Biochemist: A lysine juts from the target's surface beside a strip of leucines, isoleucines and valines. The target is a STAS/SEC14 domain-containing protein from Alphaproteobacteria, and the binder is a 76-residue minibinder.

Target: MSGTIRATVVDRLDLSVFEVSGRAPVDEYVRVIETHFPIHKSKNALWDLTQADLSDLDKSGISRIVDSANVVARYRDAGGRTAIVATRDVERVLLKIYSSLNELQGSTITYRVYDDLDDALAWFEPDYRPMNRMP

Starting binder: MLSKKQLKEKEERKEELYNAVDFIMEFKRKAGPGGATARNLKKYVLENAEEMAELKVEILLKLINEEIEEGEAKAQ

Predicted starting complex, target first:
Amino acid sequence: MSGTIRATVVDRLDLSVFEVSGRAPVDEYVRVIETHFPIHKSKNALWDLTQADLSDLDKSGISRIVDSANVVARYRDAGGRTAIVATRDVERVLLKIYSSLNELQGSTITYRVYDDLDDALAWFEPDYRPMNRMP
Amino acid sequence: MLSKKQLKEKEERKEELYNAVDFIMEFKRKAGPGGATARNLKKYVLENAEEMAELKVEILLKLINEEIEEGEAKAQ
Repeated sequence: MSGTIRATVVDRLDLSVFEVSGRAPVDEYVRVIETHFPIHKSKNALWDLTQADLSDLDKSGISRIVDSANVVARYRDAGGRTAIVATRDVERVLLKIYSSLNELQGSTITYRVYDDLDDALAWFEPDYRPMNRMP
Repeated sequence: MLSKKQLKEKEERKEELYNAVDFIMEFKRKAGPGGATARNLKKYVLENAEEMAELKVEILLKLINEEIEEGEAKAQ
């Protein structure tokens, strides 16, 4: 296993955070989505892909992930938001395509793709200040 | 409330987006880590448009241009 996905919950923001490290296989994205949301039912989601290798996310892989997001859509409250963070611009194009595919499938989740984690976190917490992370 | 025409247009856009995924992934393999930029992807798409004459790339080019513009705005 060359890649991992760590899921955590930030209760005060009704937010699930998925941190991907390395080259996680499509099966891991699908498994995490389908096992996490029925249990935690977070309104919001943040995918931190800044340390991820997205080489496995071809047409078949993206299709499977879109389908999984649709399967668990009922566990997300109305007005839910998903932020996706990636540092490379080509990868953000890919992730905008993923977001558009979810919207075409009928998702009511608002997707945004960011190049910076702090900008993404600010979307969930309007008073967010990055300096709060510094001791 | 989707008409037959709207349903057909929706399916065509999905197909365009899925084809764009494979296009991007092929480009990334060819370009390597240093060459895989949105500007190089745009060049690649435009250079290969003739081969893909019946393939619509409008949505892909729109998303590519968004990333280029966002990057240039942050650089200033």

Structural biologist: That is the target's Lys59, and the binder's first helix lies along the strip. Its second helix reaches target Asp89, and its third meets Arg92, Val93 and Lys96. Every structure and outcome here is computed, with no experimental support. Edited residues are always the binder's, and the partners they touch are the target's.

Biochemist: Take K14E with G71M. Lys14, in the first helix, rests on Leu101 and Leu104, while Gly71, in the third, has no lasting partner.

Structural biologist: The modelled interaction gets stronger, so this mutant becomes the parent. Glu14 keeps Leu104 and hydrogen-bonds to Gln105. Met71 and binder Glu67 settle against Asp89, though binder Glu66 loses its salt bridge to Lys96. Either the hydrogen bond or the added packing could explain the gain.

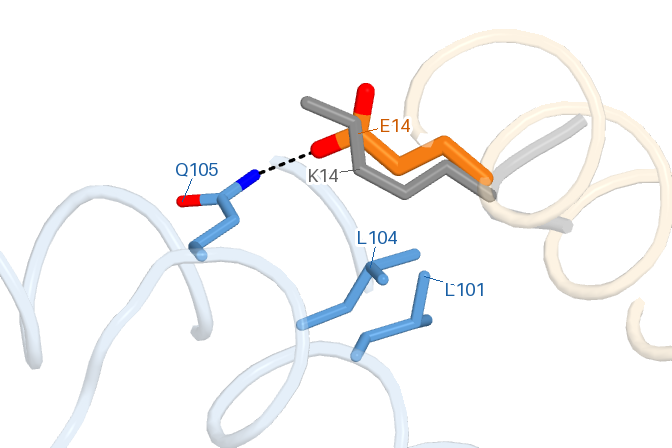
K14E beside target Leu101, Leu104 and Gln105, with the old side chain gray, the new one orange and target residues blue. Dashes in these pictures mark polar contacts in a single prediction; the discussion ignores those that don't recur across predictions.

Biochemist: What about I24K with L41F? Ile24, in the first helix, lies against Val93 and Leu94, and Leu41, in the second, against Val90.

Structural biologist: It is far inferior by the score, with no reliable placement on the target. Burying a lysine among hydrocarbon side chains is probably costly, though the phenylalanine may also crowd the site.

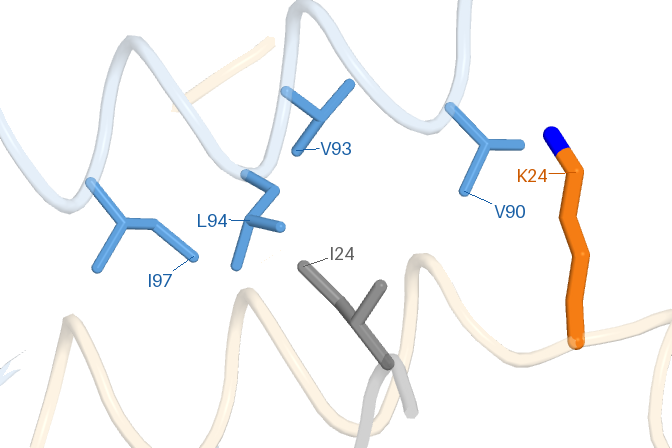
I24K overlaid on the parent's pose, near target Val90, Val93, Leu94 and Ile97.

Biochemist: And E14D with A20K? Glu14 touches Leu104 and Gln105, while Ala20 grazes Ile97.

Structural biologist: The modelled interaction gets much weaker. Asp14 keeps the hydrogen bond but, one carbon shorter, loses Leu104, and binder Glu67 leaves Asp89. Lys20 still only grazes Ile97. Placing charge near that hydrophobic residue may compound the lost packing.

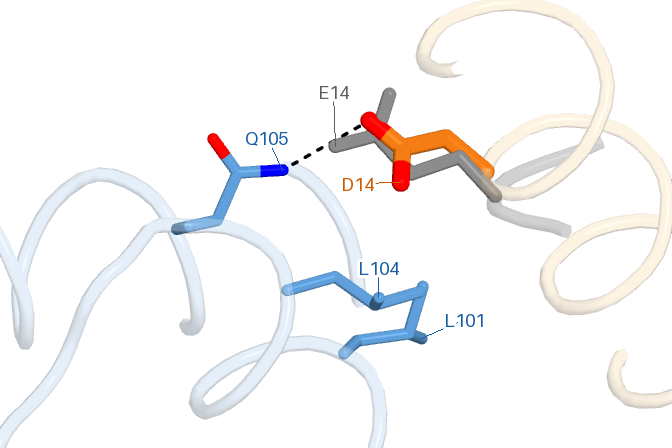
E14D beside target Leu101, Leu104 and Gln105.

Biochemist: In the third helix, how do I64V and E66K fare? Ile64 sits on Val93, and Glu66 now just brushes Lys96.

Structural biologist: This mutant is superior by the score and takes over as parent, carrying K14E and G71M too. Val64 keeps Val93, Lys66 lies against Lys96, and binder Leu41 trades Val90 for Val93. Adjacent lysines would usually repel, so the contacts offer no clear explanation, although their hydrocarbon stems can pack together.

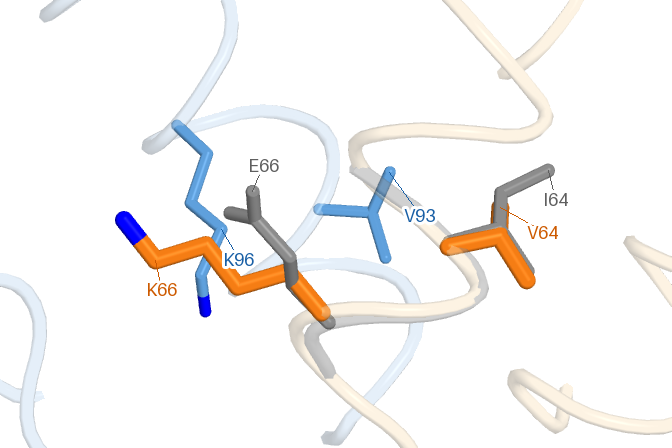
I64V and E66K with target Val93 and Lys96.

Biochemist: Consider I24V with L41I. Ile24 covers Val93 and Leu94, and Leu41 shares Val93.

Structural biologist: It ranks below the parent. Val24 only skims the strip, and Ile41 hardly reaches Val90. Binder Ala20 and Met25 gain packing, but binder Asn19 loses its hydrogen bond to Lys59, and binder Lys28 its salt bridge to Glu91. These side chains, branched near the backbone, may lack the reach.

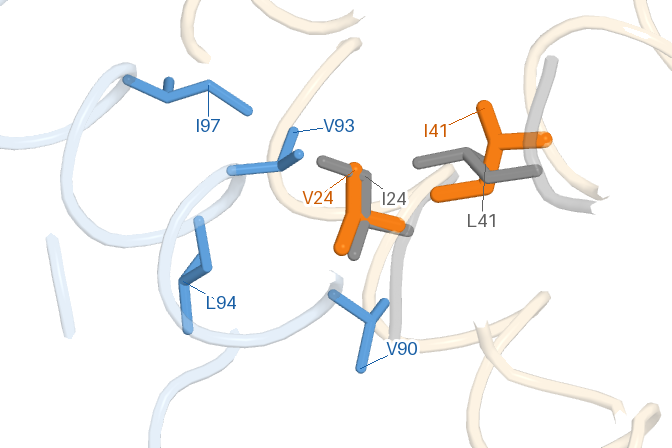
I24V and L41I near target Val90, Val93, Leu94 and Ile97.

Biochemist: Suppose L41I comes with D22E. Leu41 touches Val93. Asp22 rests on Lys59 and hydrogen-bonds to its backbone, close to the like-charged Asp58.

Structural biologist: The modelled interaction weakens. Glu22 still touches Lys59 but loses the backbone bond, which probably suits the shorter acid. Ile41 moves to Val90. The links from binder Asn19 and Lys28 disappear in both L41I mutants, so that edit may contribute.

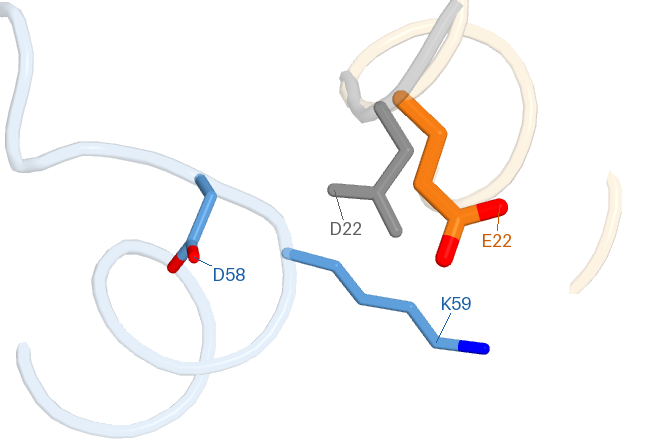
D22E next to target Asp58 and Lys59.

Biochemist: What of Y18W with E67W? Tyr18 nestles among Lys59, Ile62, Ser63 and Leu101. Glu67 touches Asp89 and Val93, and forms salt bridges with Arg92 and Lys96.

Structural biologist: By the score, it is far inferior. Trp18 keeps the same partners, but binder Val21 loses Asp58 and Ile62, perhaps displaced by the larger ring. Trp67 lies on Val93, Lys96 and Ile97, and cannot replace the salt bridges, a likely cost beside two positive charges.

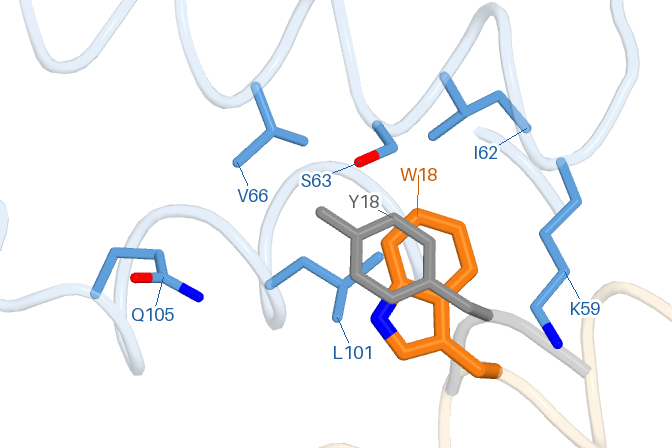
Y18W among target Lys59, Ile62, Ser63 and Leu101.

Biochemist: How about L17A with L60I? Leu17 spans Ile97, Ser100 and Leu101, while Leu60, in the third helix, has no consistent partner.

Structural biologist: The score is about level, and the parent stays. Ala17 retains only Leu101, Ile60 gains nothing, and binder Glu14 loses its bond to Gln105. The contacts don't explain why so much loss is tolerated.

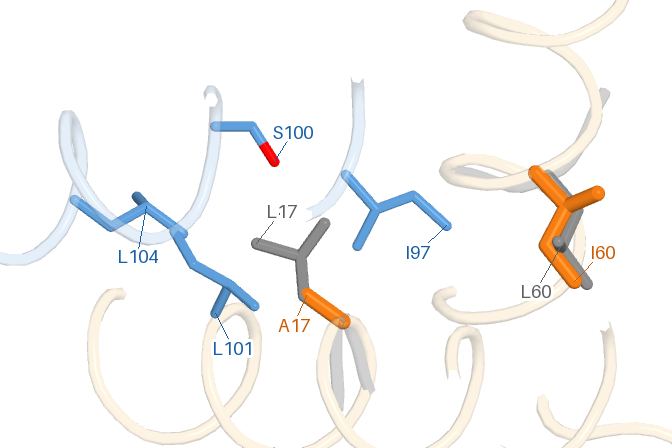
L17A and L60I, with target Ile97, Ser100, Leu101 and Leu104.

Biochemist: Take Y18T with E67R. Tyr18 sits between Lys59, Ile62, Ser63 and Leu101, and Glu67 bridges Arg92 and Lys96.

Structural biologist: Here the modelled interaction is weaker. Thr18 loses Ile62 and Ser63. Arg67 pairs with Asp89 and Asp115 but brings positive charge close to Arg92, and binder Val64 and Lys66 lose their partners. Both the emptied space and the repulsion could matter.

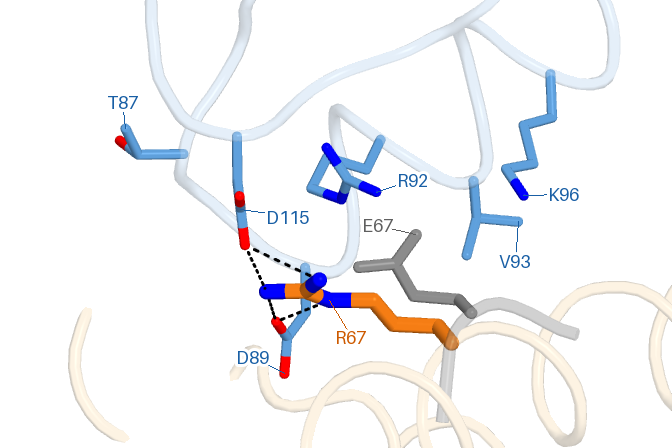
E67R near target Asp89, Arg92, Lys96 and Asp115.

Biochemist: And R13L with L17F? Arg13 leans on Leu104, and Leu17 on Ile97, Ser100 and Leu101.

Structural biologist: It scores much like the parent, which stays. Leu13 keeps Leu104, Phe17 adds it to leucine's partners, and binder Lys10 hydrogen-bonds to its backbone. This end of the strip apparently has room for a ring without rewarding it.

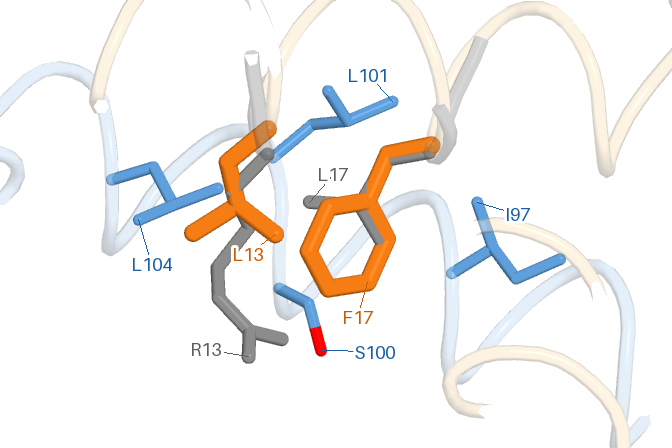
L17F and R13L against target Ile97, Ser100, Leu101 and Leu104.

Biochemist: What if L17F accompanies E70Y? Leu17 has those same partners, and Glu70, in the third helix, forms a salt bridge with Lys96.

Structural biologist: The modelled interaction is essentially unchanged, so neither edit is kept. Phe17 again reaches Leu104. Tyr70 lies against Arg92, Tyr114 and Asp115, hydrogen-bonding to Asp115, which may simply offset the lost salt bridge.

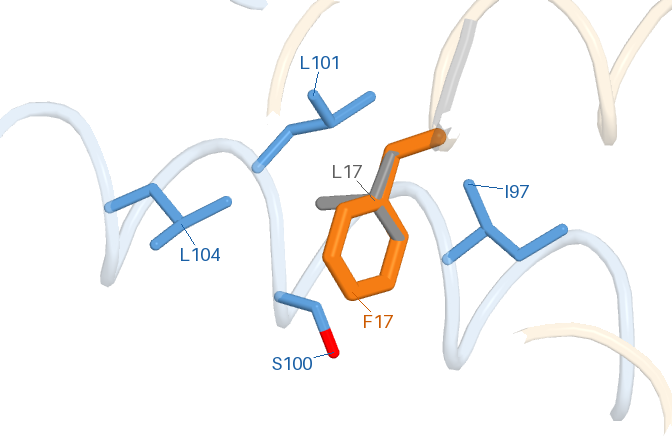
L17F with target Ile97, Ser100, Leu101 and Leu104.

Biochemist: Consider M25F with T37I. Met25, in the first helix, rests on Ser55 and Leu57 in a target loop. Thr37, in a binder loop, brushes Asp89 and Val90.

Structural biologist: The mutant is far inferior by the score, and its position on the target is uncertain. A rigid ring may not fit where flexible methionine does, but Ile37 could equally be responsible.

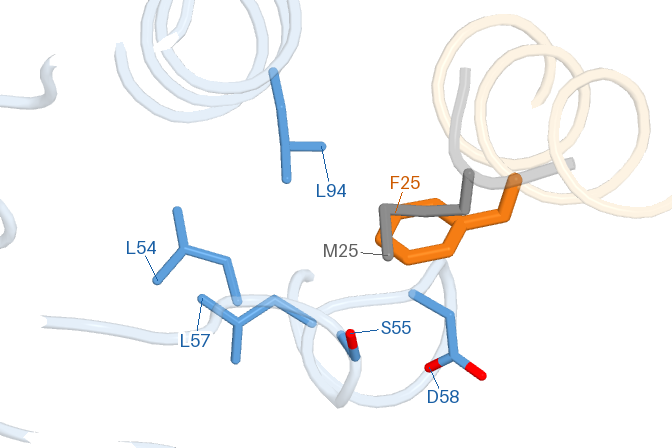
M25F near target Leu54, Ser55, Leu57, Asp58 and Leu94.

Biochemist: How does A20Q with M25D do? Ala20 grazes Ile97, and Met25 covers Ser55 and Leu57.

Structural biologist: It falls far below the parent, without a dependable binding pose. Aspartate would remove hydrophobic packing and put negative charge near target Asp58. Glutamine may also be too large, since both mutants that enlarge Ala20 do badly.

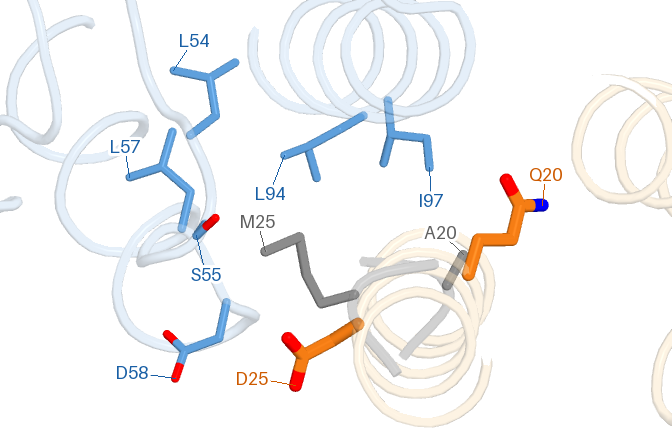
M25D and A20Q near target Ser55, Leu57, Asp58 and Ile97.

Biochemist: What about K10Y with Y18T? Lys10 touches Leu104, and Tyr18 touches Lys59, Ile62, Ser63 and Leu101.

Structural biologist: A weaker modelled interaction results. Tyr10 keeps Leu104, while Thr18 again gives up Ile62 and Ser63. That recurring loss suggests threonine is too small, though it never appears alone.

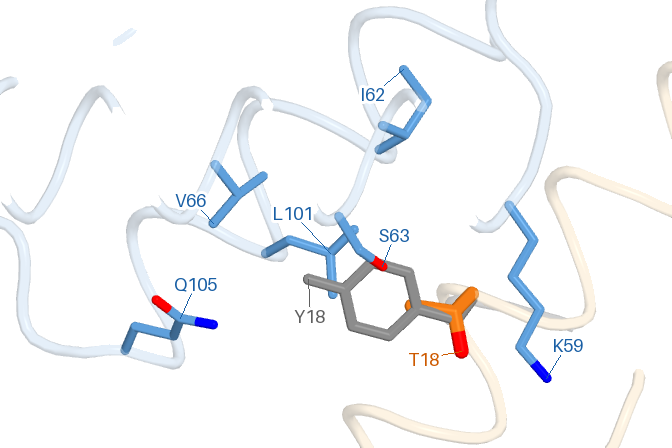
Y18T among target Lys59, Ile62, Ser63 and Leu101.

Biochemist: And R13M with A36H? Arg13 lies on Leu104, and Ala36, in the binder loop, skims Asp89 and Val90.

Structural biologist: That mutant is greatly inferior by the score. Both new residues keep the old contacts, yet binder Val21 loses Ile97, and binder Asp22 its bond to the Lys59 backbone. Since leucine is tolerated at 13, I suspect the histidine disturbs the loop, but the contacts don't establish that.

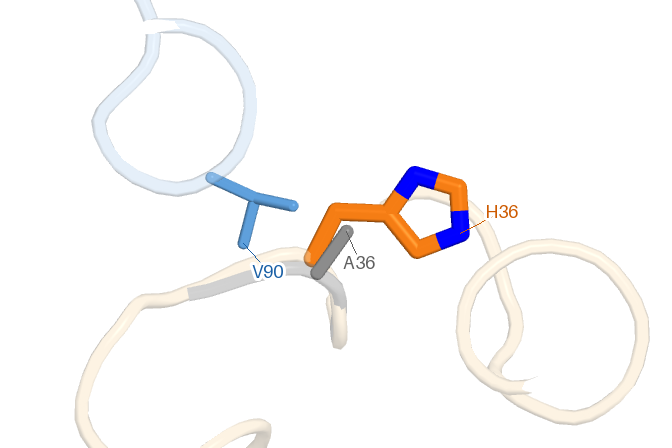
A36H near target Val90.

Biochemist: Take K10L with V21L. Lys10 meets Leu104, while Val21 sits amid Asp58, Lys59, Ile62, Leu94 and Ile97.

Structural biologist: The modelled interaction weakens sharply. Leu10 keeps Leu104, but Leu21 loses Asp58 and Lys59. Binder Tyr18 leaves Ile62, and binder Asn19 and Asp22 both lose their hydrogen bonds to Lys59. The longer side chain plausibly props the helix away from the target.

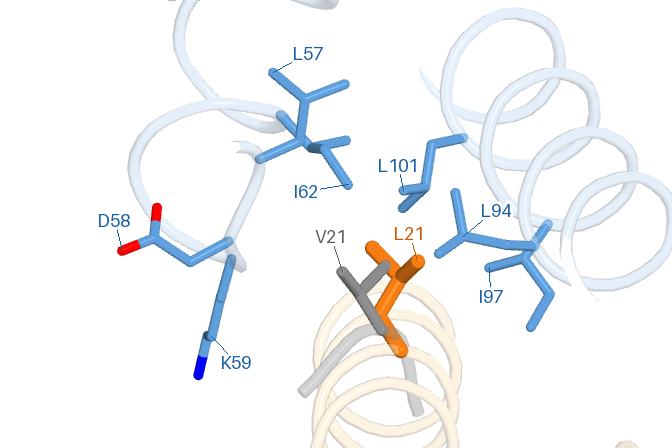
V21L among target Asp58, Lys59, Ile62, Leu94 and Ile97.

Biochemist: What of A38M with E67Y? Ala38, in the second helix, touches Asp89 and hydrogen-bonds to it through its own backbone. Glu67 bridges Arg92 and Lys96.

Structural biologist: It is inferior by the score. Met38 adds Val93 but loses the hydrogen bond. Tyr67 lies against Arg92, Val93 and Lys96 without salt bridges, and binder Glu70 loses its bridge too. Extra packing apparently fails to repay those polar losses.

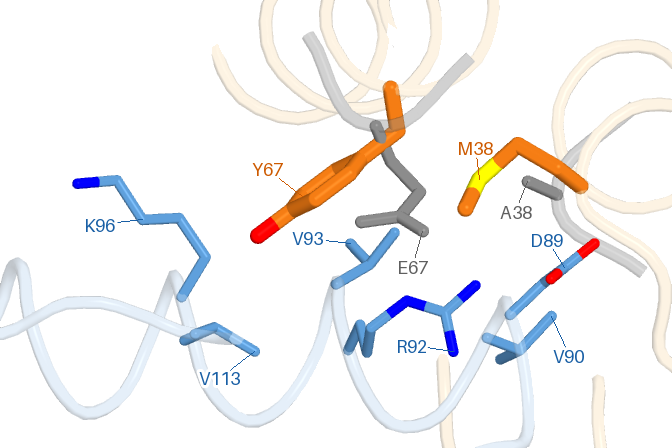
E67Y and A38M near target Asp89, Arg92, Val93 and Lys96.

Biochemist: Which design comes out best overall?

Structural biologist: The parent carrying K14E, G71M, I64V and E66K. It is far superior to the start by the score, with a confidently predicted interface.

Final binder: MLSKKQLKEKEEREEELYNAVDFIMEFKRKAGPGGATARNLKKYVLENAEEMAELKVEILLKLVNKEIEEMEAKAQ

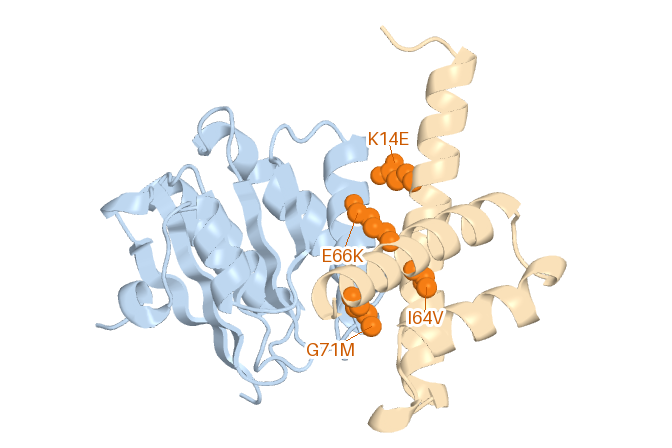
The final complex, with the target pale blue, the binder pale orange and side chains that differ from the start as orange spheres.

Biochemist: So what does this target want from a binder?

Structural biologist: The edits come in pairs, so individual preferences are inferences. The predictions favor closely fitted side chains along the hydrophobic strip: tyrosine at binder position 18, compact valine at 21, isoleucine at 24, flexible methionine at 25 and leucine at 41. Around that core, they favor Glu14 toward target Gln105, Asp22 at the backbone of target Lys59, and Glu67 between target Arg92 and Lys96. Binder Val64, Lys66 and Met71 belong to the improved designs, though none is tested alone, and positions 17 and 70 look permissive.

The predictions discourage charge at 24 or 25, replacing the acid at 67, and added bulk at 20, 21 or 36 to 38, where small residues seem to let the binder sit close.